Side-chain swaps in a minibinder against a bacterial DUF695 domain-containing protein

Target, a DUF695 domain-containing protein: MSYDLMVFEPASAPADHDEFMTWYRAQTEWAEDHAYNDPKVSTPRLSAFFHEIIKQYPAMNGPYGVEELDDEDEDDALVSDYTVGQSVIYIAFAWSKAEGAYPEVLRLATKHQIGFFDVSSNNEEVWLPDGKGGLAIVHKA

Starting binder: VIPYERLINPLLAQLMRALSDVEDPEDREELIDAAIEEFREHAAPEDEARFEDEVERRVRIFL

Structure prediction before any mutation:
Amino acid sequence: MSYDLMVFEPASAPADHDEFMTWYRAQTEWAEDHAYNDPKVSTPRLSAFFHEIIKQYPAMNGPYGVEELDDEDEDDALVSDYTVGQSVIYIAFAWSKAEGAYPEVLRLATKHQIGFFDVSSNNEEVWLPDGKGGLAIVHKA
Amino acid sequence: VIPYERLINPLLAQLMRALSDVEDPEDREELIDAAIEEFREHAAPEDEARFEDEVERRVRIFL
């Protein structure tokens, strides 16, 4: 079972929560015409986020991905599945790493001032830049 | 025939999402088989082994 988080470009996403969920569902149809594995297609802030997060959670494939996994290395559980779009990066983490992944993704999303959406949460919590260097939760309507 | 690069990550993302809702091993196996069959329907035959390796890596790490 994976623990899924998404980061996104704030300017590309609707601020209204209902419109955000419609946009989110459209984004996850993965309909863009590229490989979904290279942040060169992403915004500069998403690309910067990607290059930092993969230092702790290596990418499973793509031009920055690991080529082989060691069966006996616990670092294998750190390897995560990145679906890299123009406006979103969708990340599947091993469930055993969820406690570490959530705060690290949120920390880096805050650092790079990008949106954060906890896909695995039941509350549909969406975080956006707050204009003060942090992120704030957008409440459900 | 769709190039490997265009098929792999969307199919894997869809599969991993489906597997997150399913705990029964036989149901998981059916989802994996369906994803391999969908890949096979669109891809060059020589790319199937590469896709299967990507699925196995995710099964080992996430399941």

All structures and effects on binding are computed estimates, and none has been tested experimentally.

Trial 1. Swapping P to I at position 10, in binder helix 1, makes for a worse predicted binder. P10 rests against target W30 and Y36, whereas the variant cannot be placed reliably on the target. The starting binder remains the parent sequence.

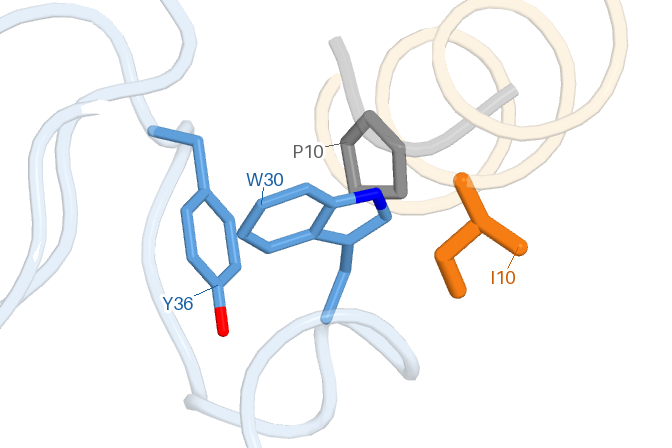
P (gray) to I (orange) at position 10, with target W30 and Y36 (blue). These views use one predicted model apiece and draw its polar contacts as dashes; the text goes by what most predictions agree on, which may be fewer bonds.

Trial 2. Here N to F at position 9, in helix 1, is examined. Predicted binding is diminished. N9 lies against target Y36 and hydrogen-bonds to its backbone and to target N61. The F ring cannot form such bonds, which may be why no dependable complex emerges.

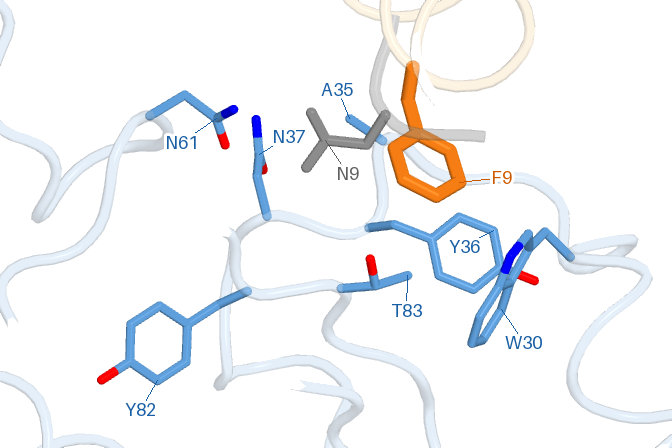
N to F at position 9, with target Y36 and N61.

Trial 3. With the parent sequence as the baseline, E to A at position 54, in helix 3, lowers predicted affinity. E54 only grazes target M60 and N61, yet the variant's placement is uncertain. Such light contacts do not explain the loss.

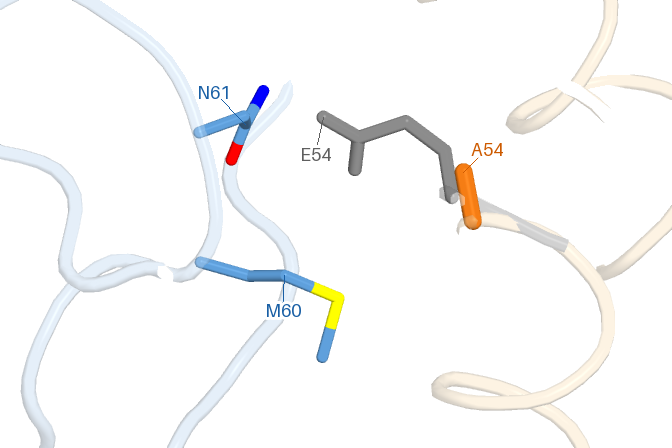
E to A at position 54, with target M60 and N61.

Trial 4. For P to M at position 10, modeled binding deteriorates. The packing of P10 against target W30 and Y36 again gives way to an uncertain placement, suggesting that the compact ring suits this site better than a branched or long hydrophobic chain.

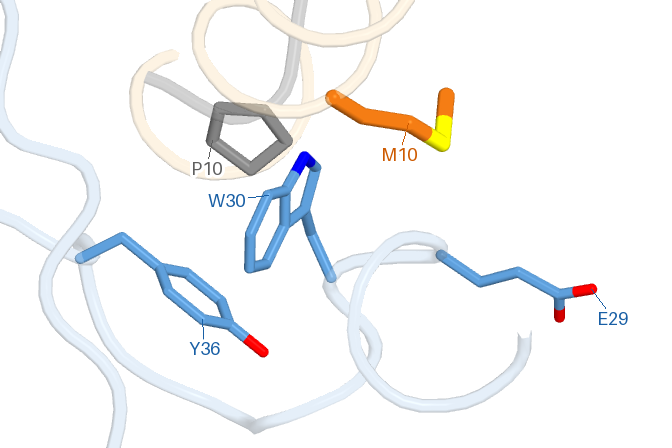
P to M at position 10, with target E29, W30 and Y36.

Trial 5. The expected effect of N to Q at position 9 on affinity is beneficial. Q9 gives up the bond to the target's Y36 backbone but keeps the Y36 packing and N61 bond. It adds hydrogen bonds to target D81 and T83 and packs against T83, so the longer amide apparently reaches more polar partners. Q9 enters the parent sequence.

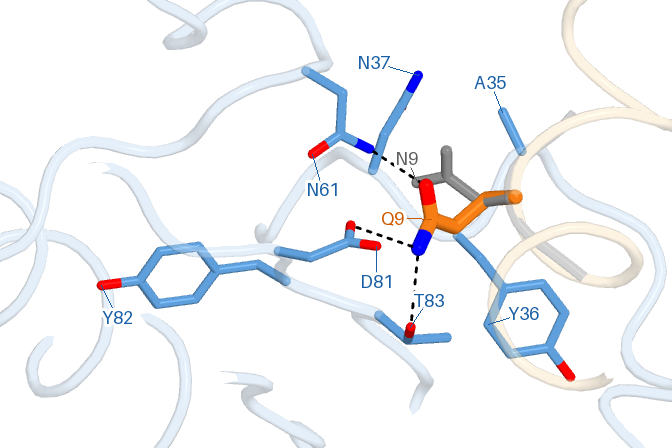
N to Q at position 9, with target Y36, N61, D81 and T83.

Trial 6. Swapping R to W at position 58, in helix 3, makes for a worse predicted binder. Both residues contact target M60, but W loses the packing and salt bridge with target D81, and binder E5 loses its bond to target N37. New contacts from binder Q9, A13 and M16 apparently do not compensate.

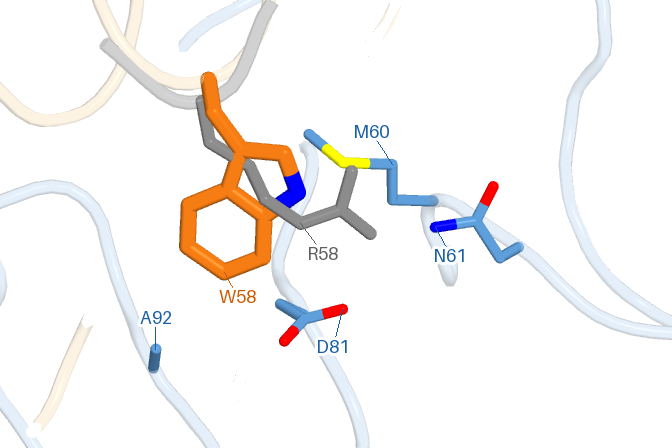
R to W at position 58, with target M60 and D81.

Trial 7. Here R to M at position 57, in helix 3, is examined. Predicted binding is essentially unaffected. M57 gives up hydrogen bonds to the backbone of target M60 and V66 but packs against M60 and L69, while binder M16 and L63 gain contacts. Nonpolar packing may offset the lost bonds. The parent sequence keeps R57.

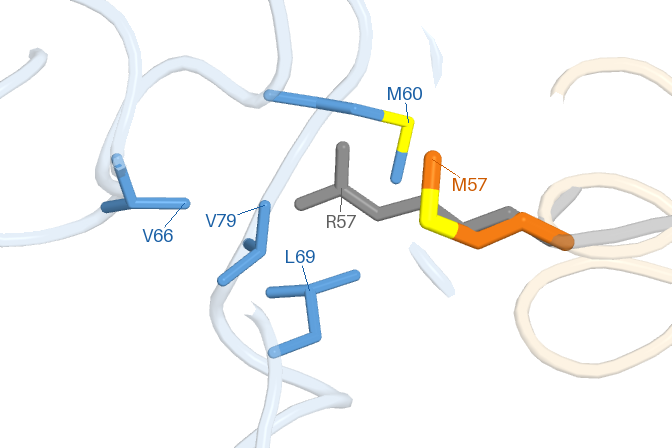
R to M at position 57, with target M60, V66 and L69.

Trial 8. Relative to the parent sequence, R to S at position 57 lowers predicted affinity. No reliable complex is obtained. S is probably too short to cover target M60, as both R and M do.

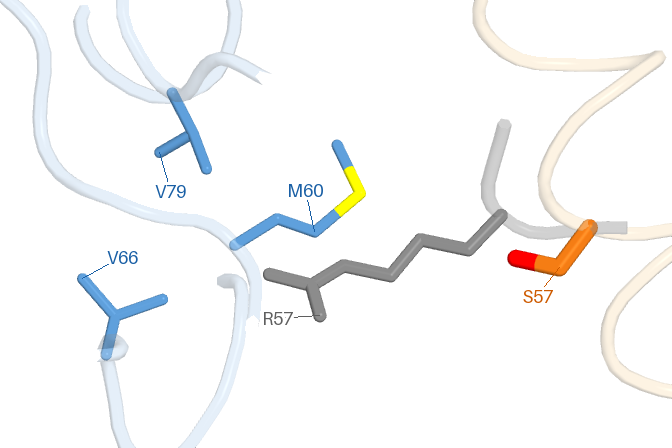
R to S at position 57, with target M60, V66 and V79.

Trial 9. For S to R at position 20, in helix 1, modeled binding improves. S20 merely brushes target M1 and S2, whereas R20 packs against target D4, forms a salt bridge with it and hydrogen-bonds to target S120. Binder A13 and R17 also gain contacts. A polar side chain with more reach seems to engage this patch better, and R20 is carried forward.

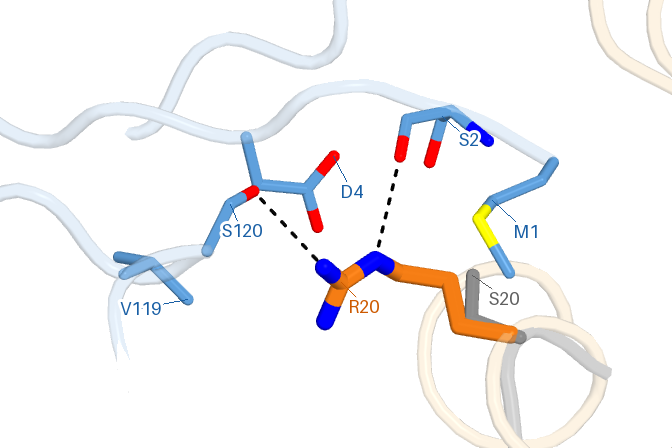
S to R at position 20, with target M1, S2, D4 and S120.

Trial 10. The expected effect of R to F at position 58 on affinity is detrimental. Contact with target M60 survives, but the salt bridge to target D81 does not. Binder R17 and R20 also lose hydrogen bonds, although M16 gains packing. The two aromatic swaps together suggest that the positive charge matters here.

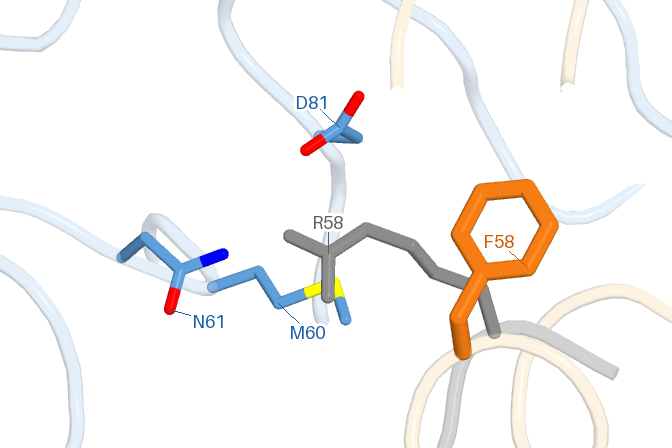
R to F at position 58, with target M60, N61 and D81.

Trial 11. Swapping L to F at position 63, the binder's C-terminus, makes for a better predicted binder. L63 hardly reaches target M1, whereas F63 packs against it, plausibly because a broad ring pairs well with a sulfur-containing side chain. Binder M16 gains contact with target D81, while binder R57 loses its bond to target V66. F63 is retained.

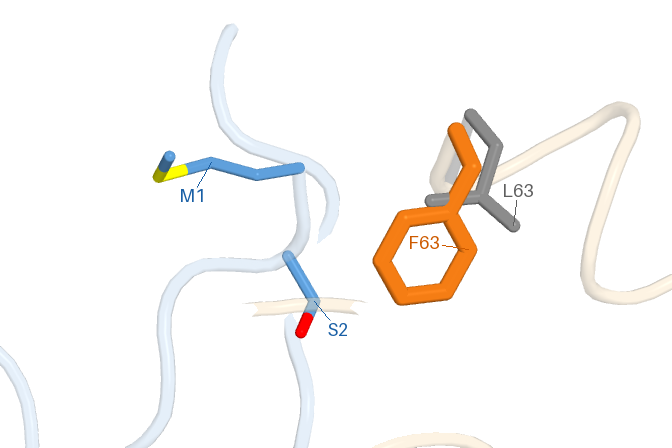
L to F at position 63, with target M1 and S2.

Trial 12. Here I to R at position 61, in helix 3, is examined. Predicted binding is diminished. I61 only skims the target, while R61 contacts target M60, L69 and D76 and bonds to the backbone of D76 and V79. However, binder R57 and F62 lose packing against target M60 and S80, respectively, so the longer side chain may disturb its neighbors.

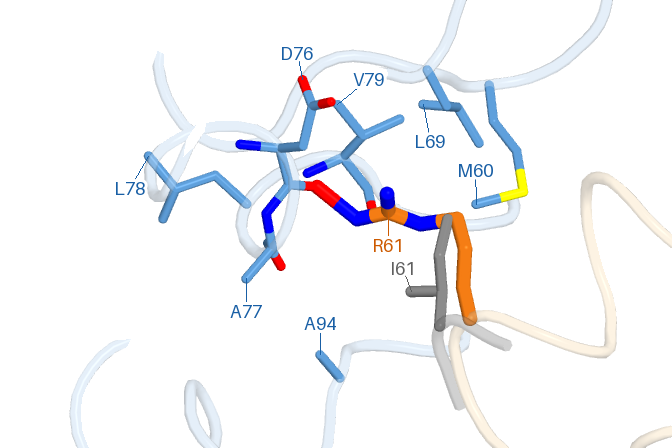
I to R at position 61, with target M60, L69, D76 and V79.

Trial 13. With the parent sequence as the baseline, R to N at position 20 raises predicted affinity. N20 gives up the contacts with target D4 and S120, keeps a bond to the target's S2 backbone, and adds a bond to the S2 side chain and packing against M1. Binder R57 regains its bond to target V66. A close polar fit appears to outweigh the salt bridge, and N20 is adopted.

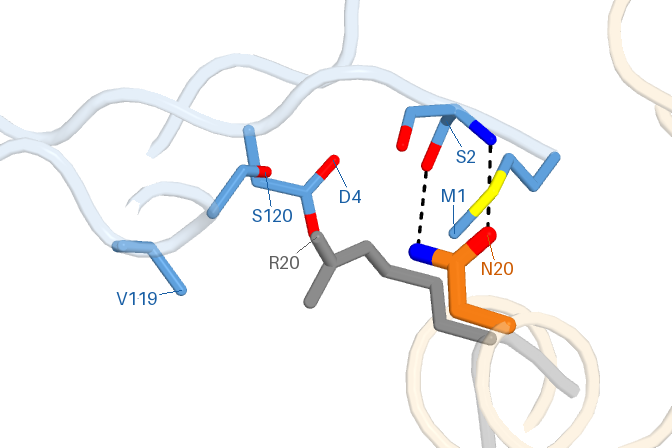
R to N at position 20, with target M1, S2, D4 and S120.

Trial 14. For Q to R at position 14, in helix 1, modeled binding persists about unchanged. Q14 lightly touches target E29 and W30, and R14 only grazes W30, consistent with a peripheral position. Q14 stays.

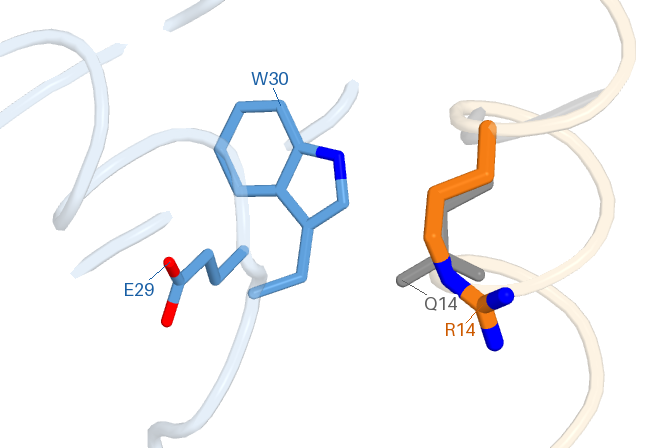
Q to R at position 14, with target E29 and W30.

Trial 15. The expected effect of Q to H at position 9 on affinity is strongly detrimental. H9 sits against target W30, Y36 and T83 but loses the hydrogen bonds to N61, D81 and T83. Binder P10 loses its packing, and binder R17 its bond to target Y24. A rigid ring probably cannot reproduce the amide's bonding geometry.

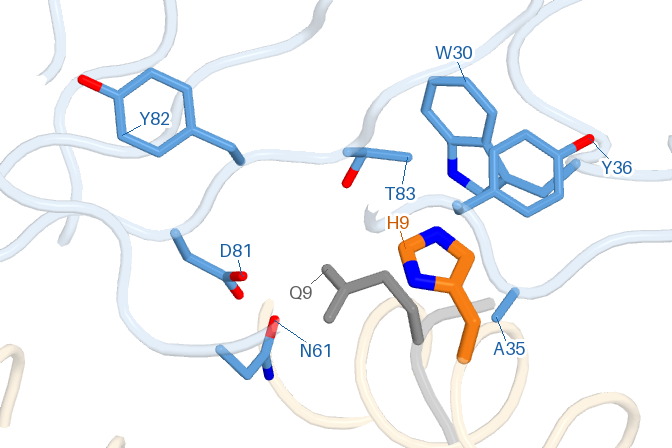
Q to H at position 9, with target W30, Y36, N61, D81 and T83.

Trial 16. Swapping I to E at position 8, in helix 1, makes for a far better predicted binder. I8 has no stable target contact, whereas E8 lies against target N61 and hydrogen-bonds to it, as suits a carboxylate facing an amide. Binder N20 gains a bond to target D4 and binder R58 packs against target D81, which may add to the benefit, although binder P10 leaves target W30. E8 joins the parent sequence.

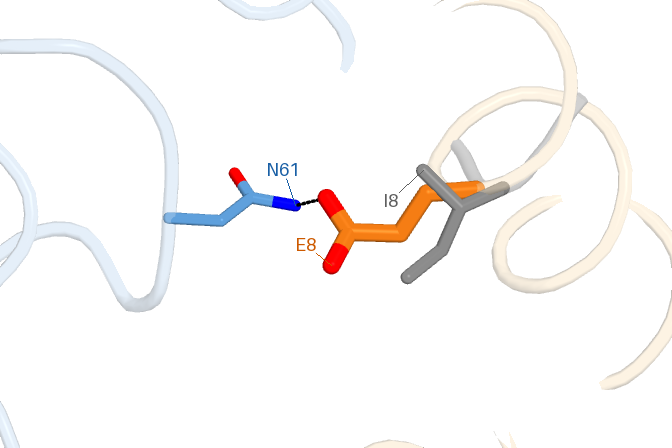
I to E at position 8, with target N61.

Trial 17. Here P to I at position 10 is examined in the updated parent sequence. Predicted binding is greatly diminished. I10 contacts target W30 as well as Y36, and binder R6 and R57 gain backbone partners. However, binder E8 and A13 lose packing against target N61 and T83, respectively, and binder Q9 loses its bond to the target's Y82 backbone. P10 may therefore matter mainly for positioning helix 1.

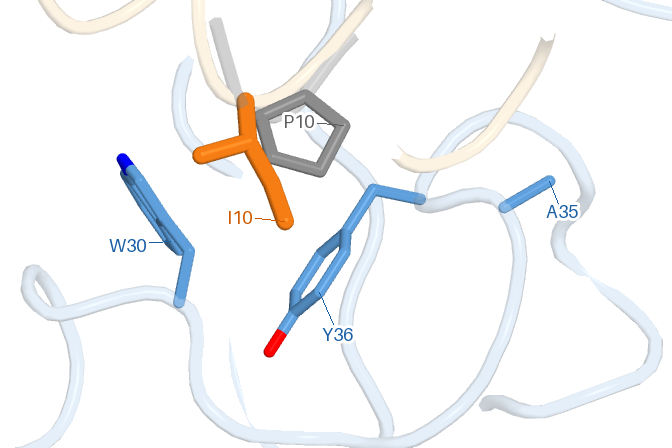
P to I at position 10, with target W30, A35 and Y36.

Trial 18. Relative to the parent sequence, F to Y at position 62, in helix 3, lowers predicted affinity. Y62 keeps the backbone bond to target M1 and most of the packing, adding bonds to the backbone of target D81 and A92. Yet it no longer packs against target S80 and D81, and binder E8 and M16 lose their contacts. Accommodating the hydroxyl may shift the binder unfavorably.

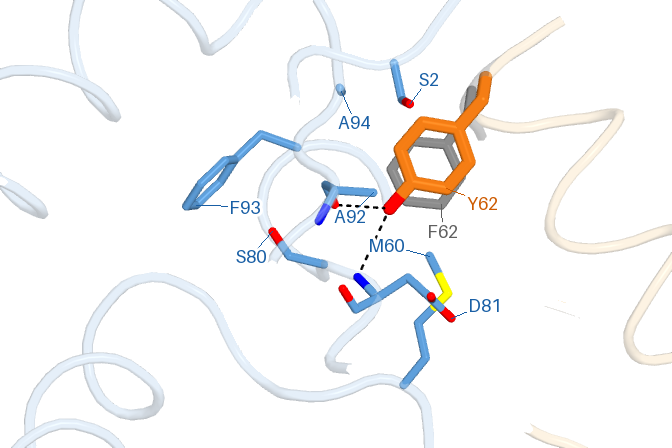
F to Y at position 62, with target M60, S80, D81 and A92.

The best design comes from trial 16 and carries E8, Q9, N20 and F63. It is predicted to bind far better than the starting binder, with a confidently modeled interface.

Final binder: VIPYERLEQPLLAQLMRALNDVEDPEDREELIDAAIEEFREHAAPEDEARFEDEVERRVRIFF

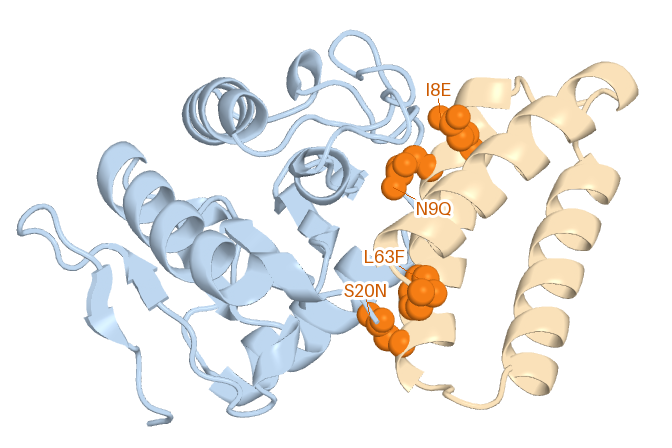
The final complex, with the target pale blue, the binder pale orange and side chains that differ from the start as orange spheres.

On binder helix 1, the predictions favor well-fitted polar groups: E8 facing target N61, Q9 reaching target N61, D81, Y82 and T83, and N20 meeting target S2 and D4. They also favor keeping P10 beside target Y36. Binder R6 pairs with target D33, and binder R17 with target Y24 and Y90, though neither is varied.

At the binder's other end, they favor a long side chain at 57 against target M60, a positive charge at 58 for target D81, F62 among target S2, M60, F93 and A94, and an aromatic ring at 63 against target M1. They disfavor rings at 9 and 58, larger hydrophobic residues at 10, A at 54, S at 57, R at 61 and Y at 62. Added local contacts can come with weaker predicted binding when contacts elsewhere are lost.